# Mutations of an antibody Fv modelled against Pedobacter ParE

The target is the plasmid stabilization system protein ParE from Pedobacter.

Target sequence: MEIKWNKLAVKQLLDAIQYLEDNELFAYAEKIEKEILSKIKSLPKTSQIYQLDRLKKKNNGDFHAFEVDRYRISYRKMPKEIRILRIRHSSRRPFTR

Starting Fv, numbered sequentially along each chain: VH: EVQLVESGGGLVQPGGSLRLSCAASGFSILFHGMHWVRKAPGKGLEWVARIYAHDGDTRYADSVKGRFTISADTSKNTAYLQMNSLRAEDTAVYYCSRSRRWQHPYLAYWGQGTLVTVSS VL: DIQMTQSPSSLSASVGDRVTITCRASQDISNYLAWYQEKPGKAPKLLIYSADKLQSGVPSRFSGSRSGTDFTLTISSLQPEDFATYYCQQYYSDLLTFGQGTKVEIK

All structures and effects on binding described here are computational predictions, not measurements.

## Heavy Trp102Arg

Heavy Trp102Arg, in CDR-H3, performs about as well in silico as the starting Fv, which remains the parent sequence. The tryptophan rests against target Leu14, whereas the arginine only grazes target Gln18. The Leu14 contact therefore seems dispensable in this background.

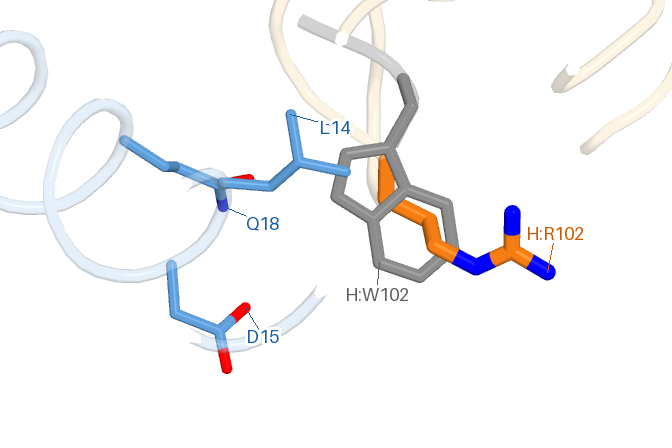
Heavy Trp102Arg near target Leu14, Asp15 and Gln18, with the old side chain in gray, the new one in orange and target residues in blue. Only one of the repeated predictions is pictured each time, with dashes for its possible hydrogen bonds; the discussion ignores those that don't recur across predictions.

## Heavy Arg100Leu

The CDR-H3 mutant heavy Arg100Leu underperforms in silico and is dropped. Arginine forms salt bridges with target Glu21 and Glu33, which an uncharged leucine cannot replace. The mutant has no reliably predicted binding mode, suggesting that these charge pairs help position the Fv.

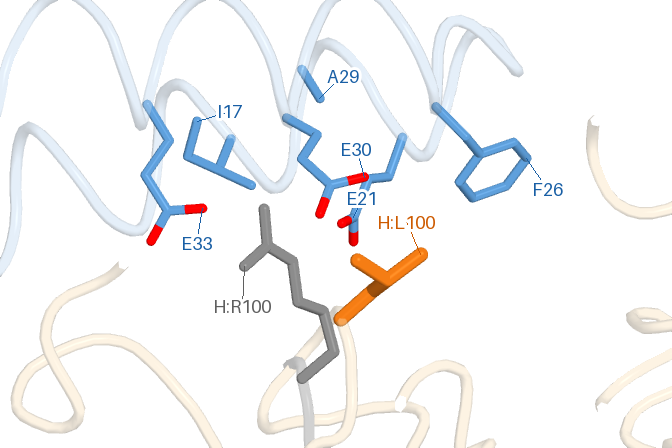
Heavy Arg100Leu with target Ile17, Glu21, Phe26, Glu30 and Glu33.

## Heavy His54Asp and light Tyr49Pro

Together, heavy His54Asp and light Tyr49Pro outperform the parent sequence in silico, and both are carried forward. In CDR-H2, histidine lies against target Val10, while aspartate merely brushes Val10 and Leu14. In the light framework, tyrosine contacts target Phe26, but proline has no persistent partner. These sparser contacts do not explain the gain, and neither mutation can be credited individually.

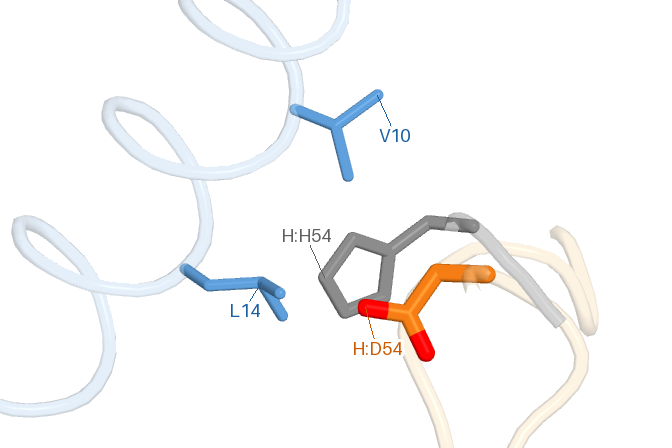
Heavy His54Asp beside target Val10 and Leu14.

## Light Pro49Met

Light Pro49Met outperforms the parent sequence in silico by a wide margin and is retained. Methionine restores the packing against target Phe26 that proline lacks. Its flexible, nonpolar side chain probably adapts well to the aromatic ring, and removing proline may also relax the framework backbone.

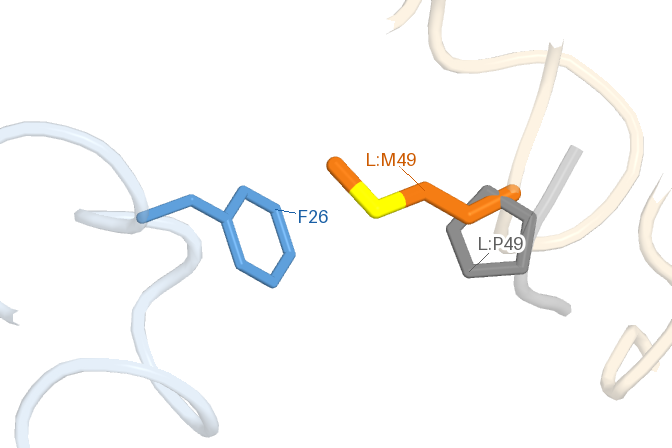
Light Pro49Met next to target Phe26.

## Heavy Trp102Arg

In the updated background, heavy Trp102Arg underperforms in silico and is not kept. The tryptophan now packs against target Gln18, and the arginine exchanges this for a salt bridge with target Glu21. The charge pair apparently does not compensate for the broad indole surface in this setting.

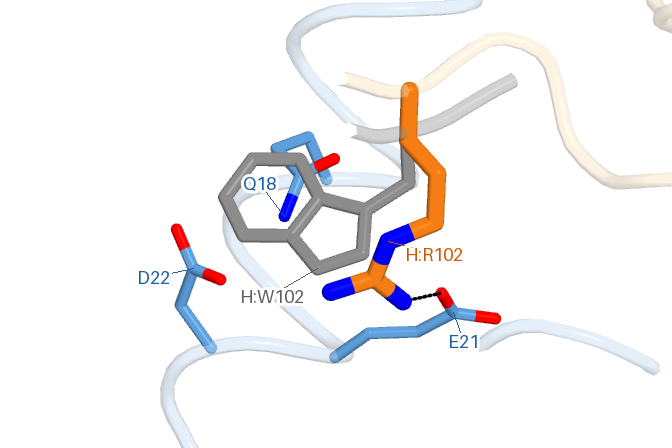
Heavy Trp102Arg with target Gln18, Glu21 and Asp22.

## Heavy Ser28Gly

With heavy Ser28Gly, the Fv markedly underperforms in silico, so serine stays. This CDR-H1 residue only skims target Leu37, and glycine is similarly marginal against target Glu33 and Leu37. Direct contacts explain little, but glycine may loosen the loop that presents heavy Leu30 and Phe31 to the target.

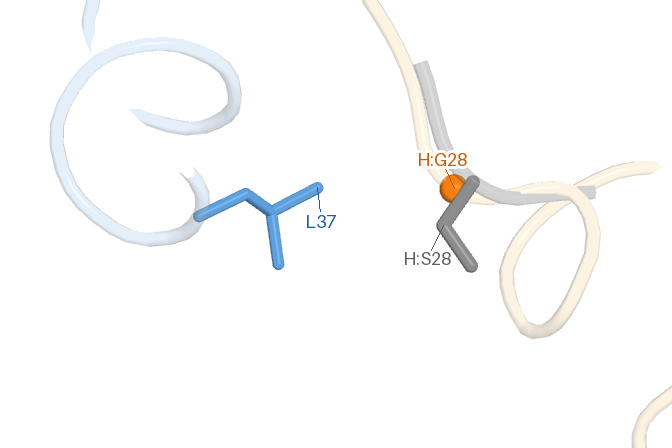
Heavy Ser28Gly near target Leu37.

## Light Tyr92Ser

Light Tyr92Ser outperforms the parent sequence in silico and is incorporated into it. Neither tyrosine nor serine at this CDR-L3 position makes a lasting contact with the target. The benefit of the smaller side chain is presumably indirect, and the contacts do not reveal its source.

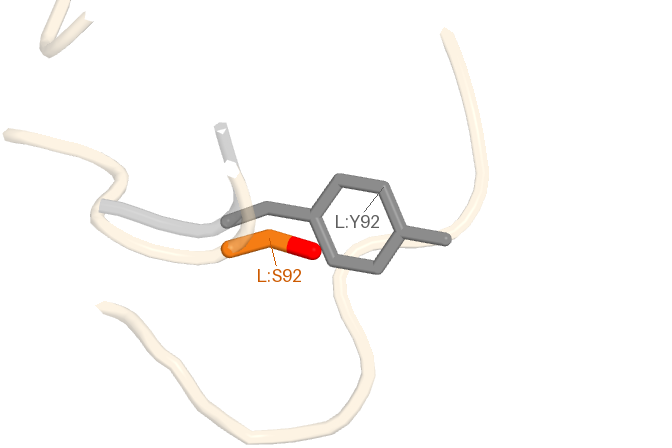
Light Tyr92Ser, with no target residue near enough to be shown.

## Light Met49Tyr

Restoring the original residue through light Met49Tyr gives a mutant that strongly underperforms in silico and is discarded. Both side chains pack against target Phe26. With tyrosine, however, heavy His32 loses its packing with target Glu33, heavy Arg100 its packing with target Ile17, and heavy Tyr106 its hydrogen bond to target Glu21. The rigid ring may meet Phe26 in a way that shifts the heavy chain.

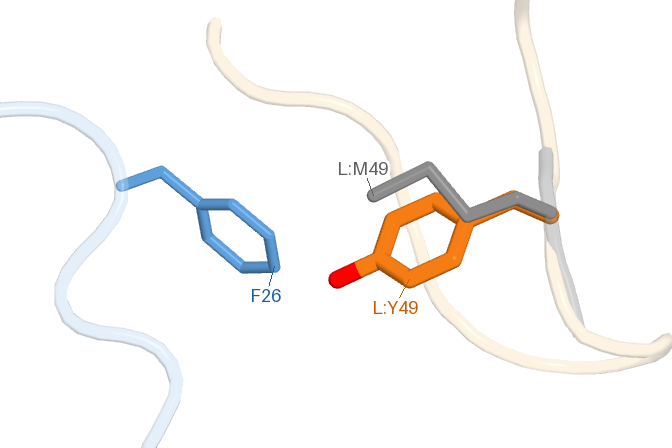
Light Met49Tyr at target Phe26, with the previous binder superimposed on the new pose.

## Heavy Ser28Gly

On the parent sequence containing light Ser92, heavy Ser28Gly again underperforms substantially in silico and is left out. Serine and glycine both make only glancing contact with target Leu37. The repeated penalty is consistent with a role for serine in shaping CDR-H1.

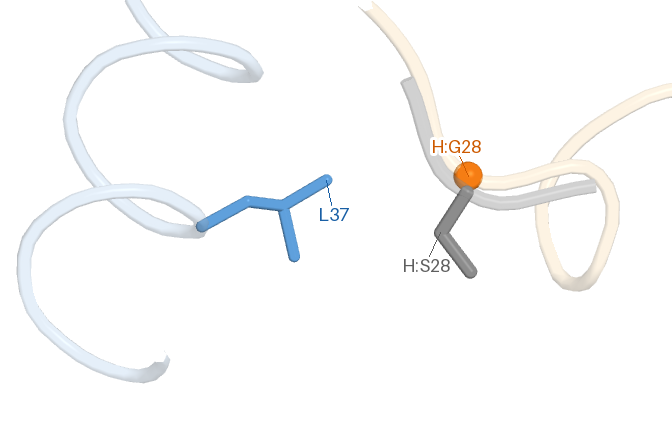
Heavy Ser28Gly beside target Leu37.

## Light Tyr32Glu

The CDR-L1 mutant light Tyr32Glu underperforms in silico and is set aside. Neither residue consistently reaches the target, yet the mutant loses the packing of heavy His32 with target Glu33 and the hydrogen bond from heavy Tyr106 to target Glu21. Tyrosine may support neighbouring loops, or added negative charge may be unfavorable near this glutamate-rich surface.

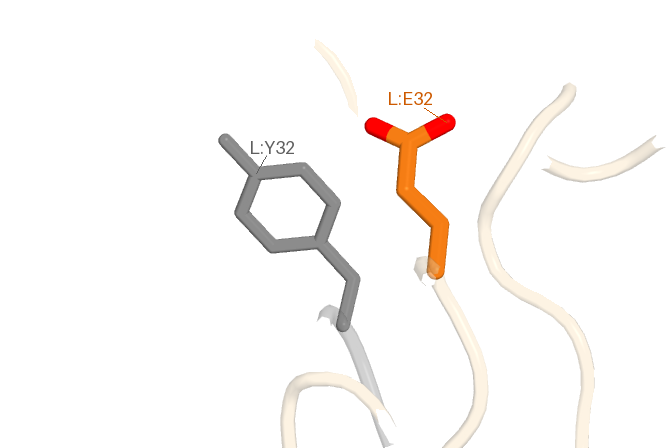
Light Tyr32Glu, with no target residue in drawing range.

## Heavy Gly33Pro

Heavy Gly33Pro, in CDR-H1, underperforms severely in silico, and glycine is kept. Neither residue holds a target contact. Heavy Arg101 gains packing with target Glu21, but heavy Arg98 loses its salt bridge to target Glu30, and heavy Arg100 loses both its Ile17 packing and its Glu33 salt bridge on the target. Proline's constrained backbone plausibly disturbs the adjacent CDR-H3.

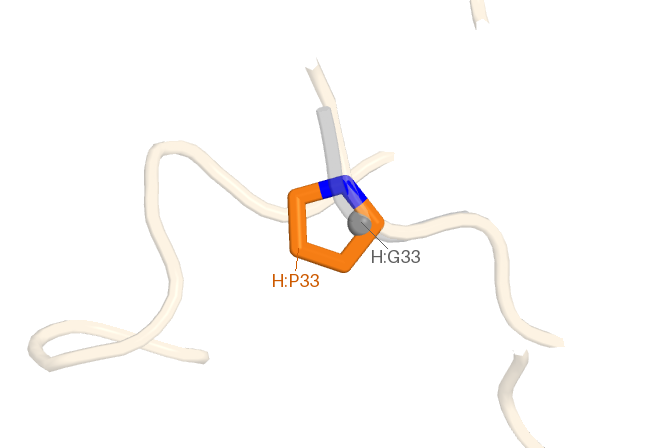
Heavy Gly33Pro, with no target residue close enough to appear.

## Heavy Gln103Arg

Heavy Gln103Arg matches the parent sequence in silico and is not adopted. Although it lies in CDR-H3, this position forms no stable target contact as glutamine or arginine. Extra positive charge seems to offer little without an acidic partner.

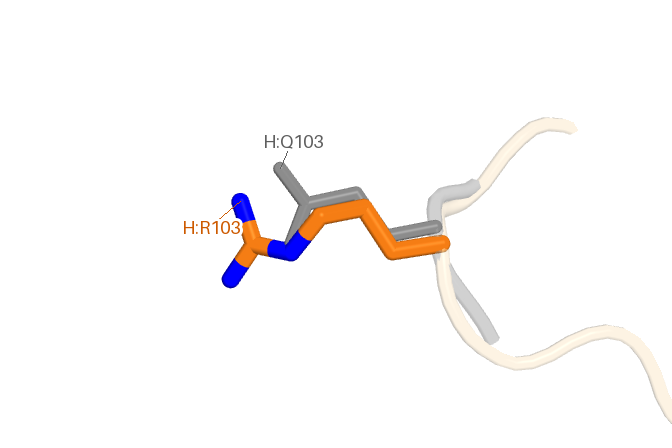
Heavy Gln103Arg, with no target residue nearby to draw.

## Heavy Gln103Arg and light Met49Tyr

Combining heavy Gln103Arg with light Met49Tyr yields a mutant that greatly underperforms in silico, and neither mutation is kept. Heavy position 103 still has no regular partner, and light Tyr49 fails to maintain methionine's contact with target Phe26. Heavy Trp102 gains packing with target Glu21, but heavy His32 loses its hydrogen bond and packing with target Glu33, and heavy Arg98 its salt bridge with target Glu30. The single mutants point to tyrosine as the likely cause.

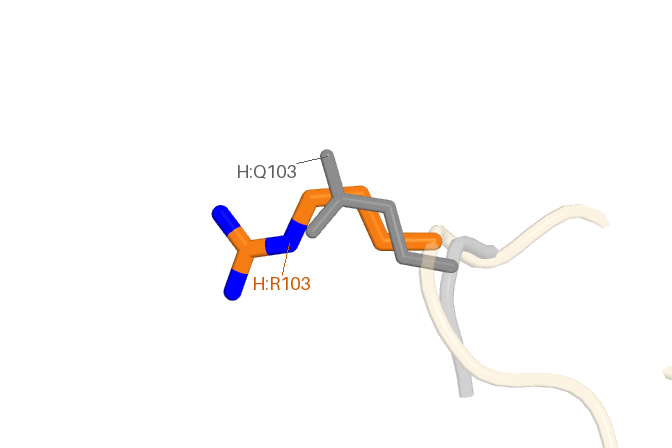
Heavy Gln103Arg in the double mutant, with no target residue close enough to be shown.

## Heavy Trp102Arg

With light Ser92 now present, heavy Trp102Arg underperforms in silico by a large margin and is rejected. Tryptophan's packing against target Gln18 dwindles to a slight touch, and heavy Arg101 leaves target Leu14. New packing of heavy Leu30, Arg100 and Arg101 against target Val10, Glu30 and Glu21, respectively, does not compensate. Tryptophan appears to matter in backgrounds where it lies against Gln18.

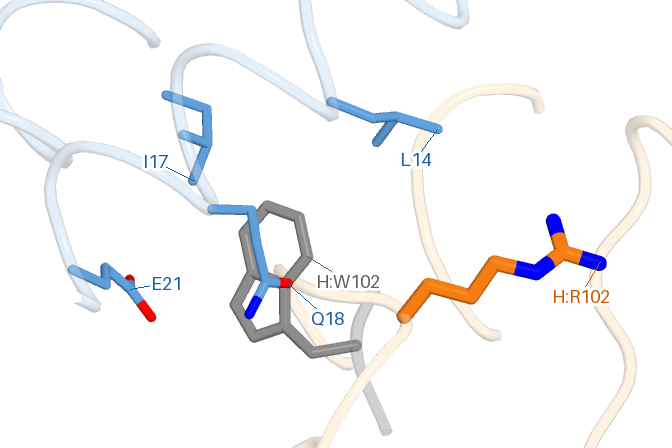
Heavy Trp102Arg with target Leu14, Ile17, Gln18 and Glu21.

## Heavy Asp54Tyr

The mutant heavy Asp54Tyr sharply underperforms in silico, so aspartate remains. Where aspartate just reaches target Val10 and Leu14, tyrosine packs against Lys7, Val10, Lys11 and Leu14, and heavy Leu30 also gains contact with Val10. Meanwhile, heavy Phe31, His32 and Arg98 lose their interactions with target Leu14, Glu33 and Glu30, respectively. The bulky ring may win local contacts by displacing more valuable ones.

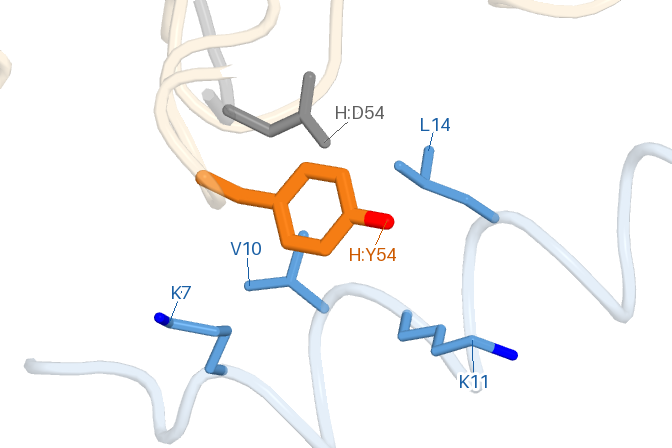
Heavy Asp54Tyr against target Lys7, Val10, Lys11 and Leu14.

## Heavy Arg100Phe and light Ser50Tyr

Paired, heavy Arg100Phe and light Ser50Tyr underperform considerably in silico, and both are abandoned. In the parent sequence, heavy Arg100 packs against target Ile17 and Glu21 and forms salt bridges with Glu21, Glu30 and Glu33, while light Ser50 in CDR-L2 grazes target Phe26. The mutant cannot be placed with confidence. Losing the charge is a plausible cause, as with leucine, but the two mutations are not separated.

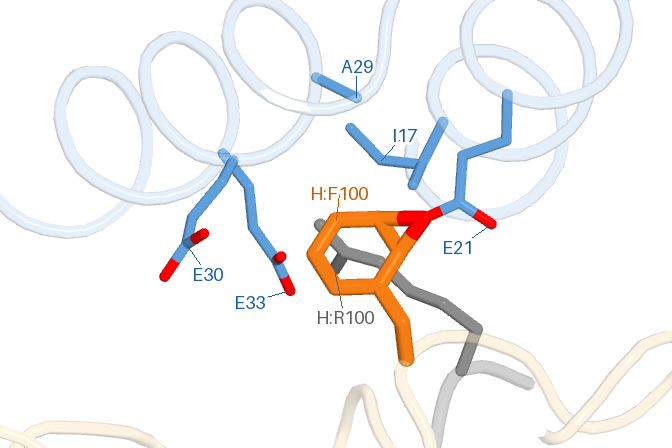
Heavy Arg100Phe with target Ile17, Glu21, Ala29, Glu30 and Glu33.

## Light Tyr32Glu and light Met49Tyr

The double mutant of light Tyr32Glu and light Met49Tyr far underperforms the parent sequence in silico and is not carried forward. Of the replaced residues, only methionine steadily engages the target, at Phe26. The mutant's position on the target is uncertain, so its contacts cannot be interpreted. Each mutation is unfavorable alone, and neither appears to rescue the other.

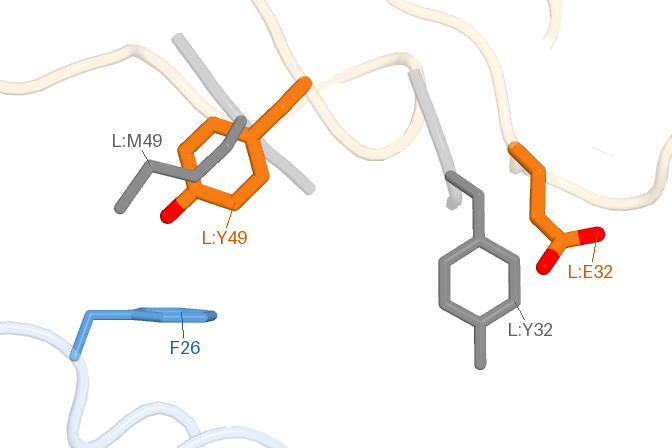
Light Met49Tyr and light Tyr32Glu, shown with target Phe26.

## Heavy Arg101Gly

Heavy Arg101Gly markedly underperforms in silico, leaving the parent sequence unchanged. This CDR-H3 arginine packs against target Leu14, whereas the glycine mutant yields no dependable model of the complex. Loss of the long side chain and greater loop flexibility could both contribute.

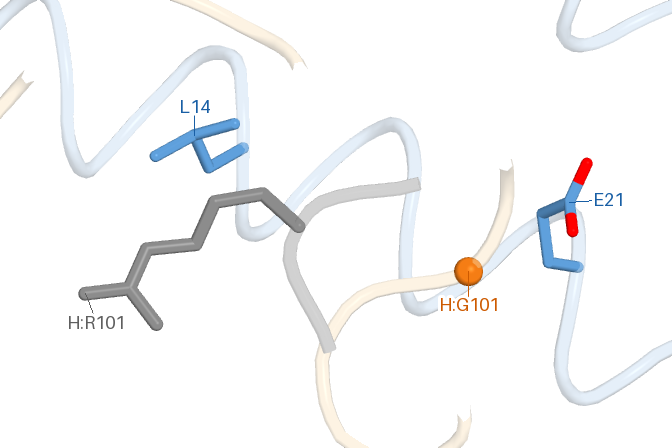
Heavy Arg101Gly near target Leu14 and Glu21, with the mutant overlaid on the pose of the parent sequence.

## Final sequence and target preferences

The best design carries heavy His54Asp, light Tyr49Met and light Tyr92Ser. It far outperforms the starting Fv in silico, and its interface is predicted with moderate confidence.

Final Fv: VH: EVQLVESGGGLVQPGGSLRLSCAASGFSILFHGMHWVRKAPGKGLEWVARIYADDGDTRYADSVKGRFTISADTSKNTAYLQMNSLRAEDTAVYYCSRSRRWQHPYLAYWGQGTLVTVSS VL: DIQMTQSPSSLSASVGDRVTITCRASQDISNYLAWYQEKPGKAPKLLIMSADKLQSGVPSRFSGSRSGTDFTLTISSLQPEDFATYYCQQYSSDLLTFGQGTKVEIK

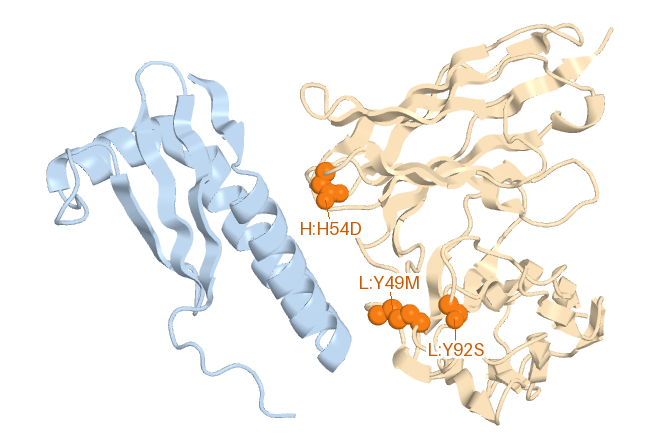
The whole final complex, with the target in pale blue, the binder in pale orange and side chains that differ from the start as orange spheres.

The predictions favor positive charge directed at the target's helical glutamates. Heavy Arg100 pairs with Glu21, Glu30 and Glu33, supported by heavy Arg98 at Glu30 and hydrogen bonds from heavy His32 to Glu33 and heavy Tyr106 to Glu21. Light Lys53 pairs with target Glu24, and heavy Glu1 with target Lys34.

Nonpolar packing completes the modelled interface. Heavy Phe31 covers target Trp5, Val10, Leu13, Leu14 and Leu37, with heavy Leu30 also on Trp5, although neither is tested by mutation. The predictions prefer arginine at heavy 101 against target Leu14, tryptophan at heavy 102 against target Gln18, and flexible methionine at light 49 against target Phe26. Away from direct contact, they favor serine over tyrosine at light 92.

They disfavor hydrophobic replacements for heavy Arg100, tyrosine at heavy 54 or light 49, glutamate at light 32, and mutations likely to alter loop backbones, namely glycine at heavy 28 or 101 and proline at heavy 33. Added contacts are not expected to help when they cost the interactions around target Glu30 and Glu33.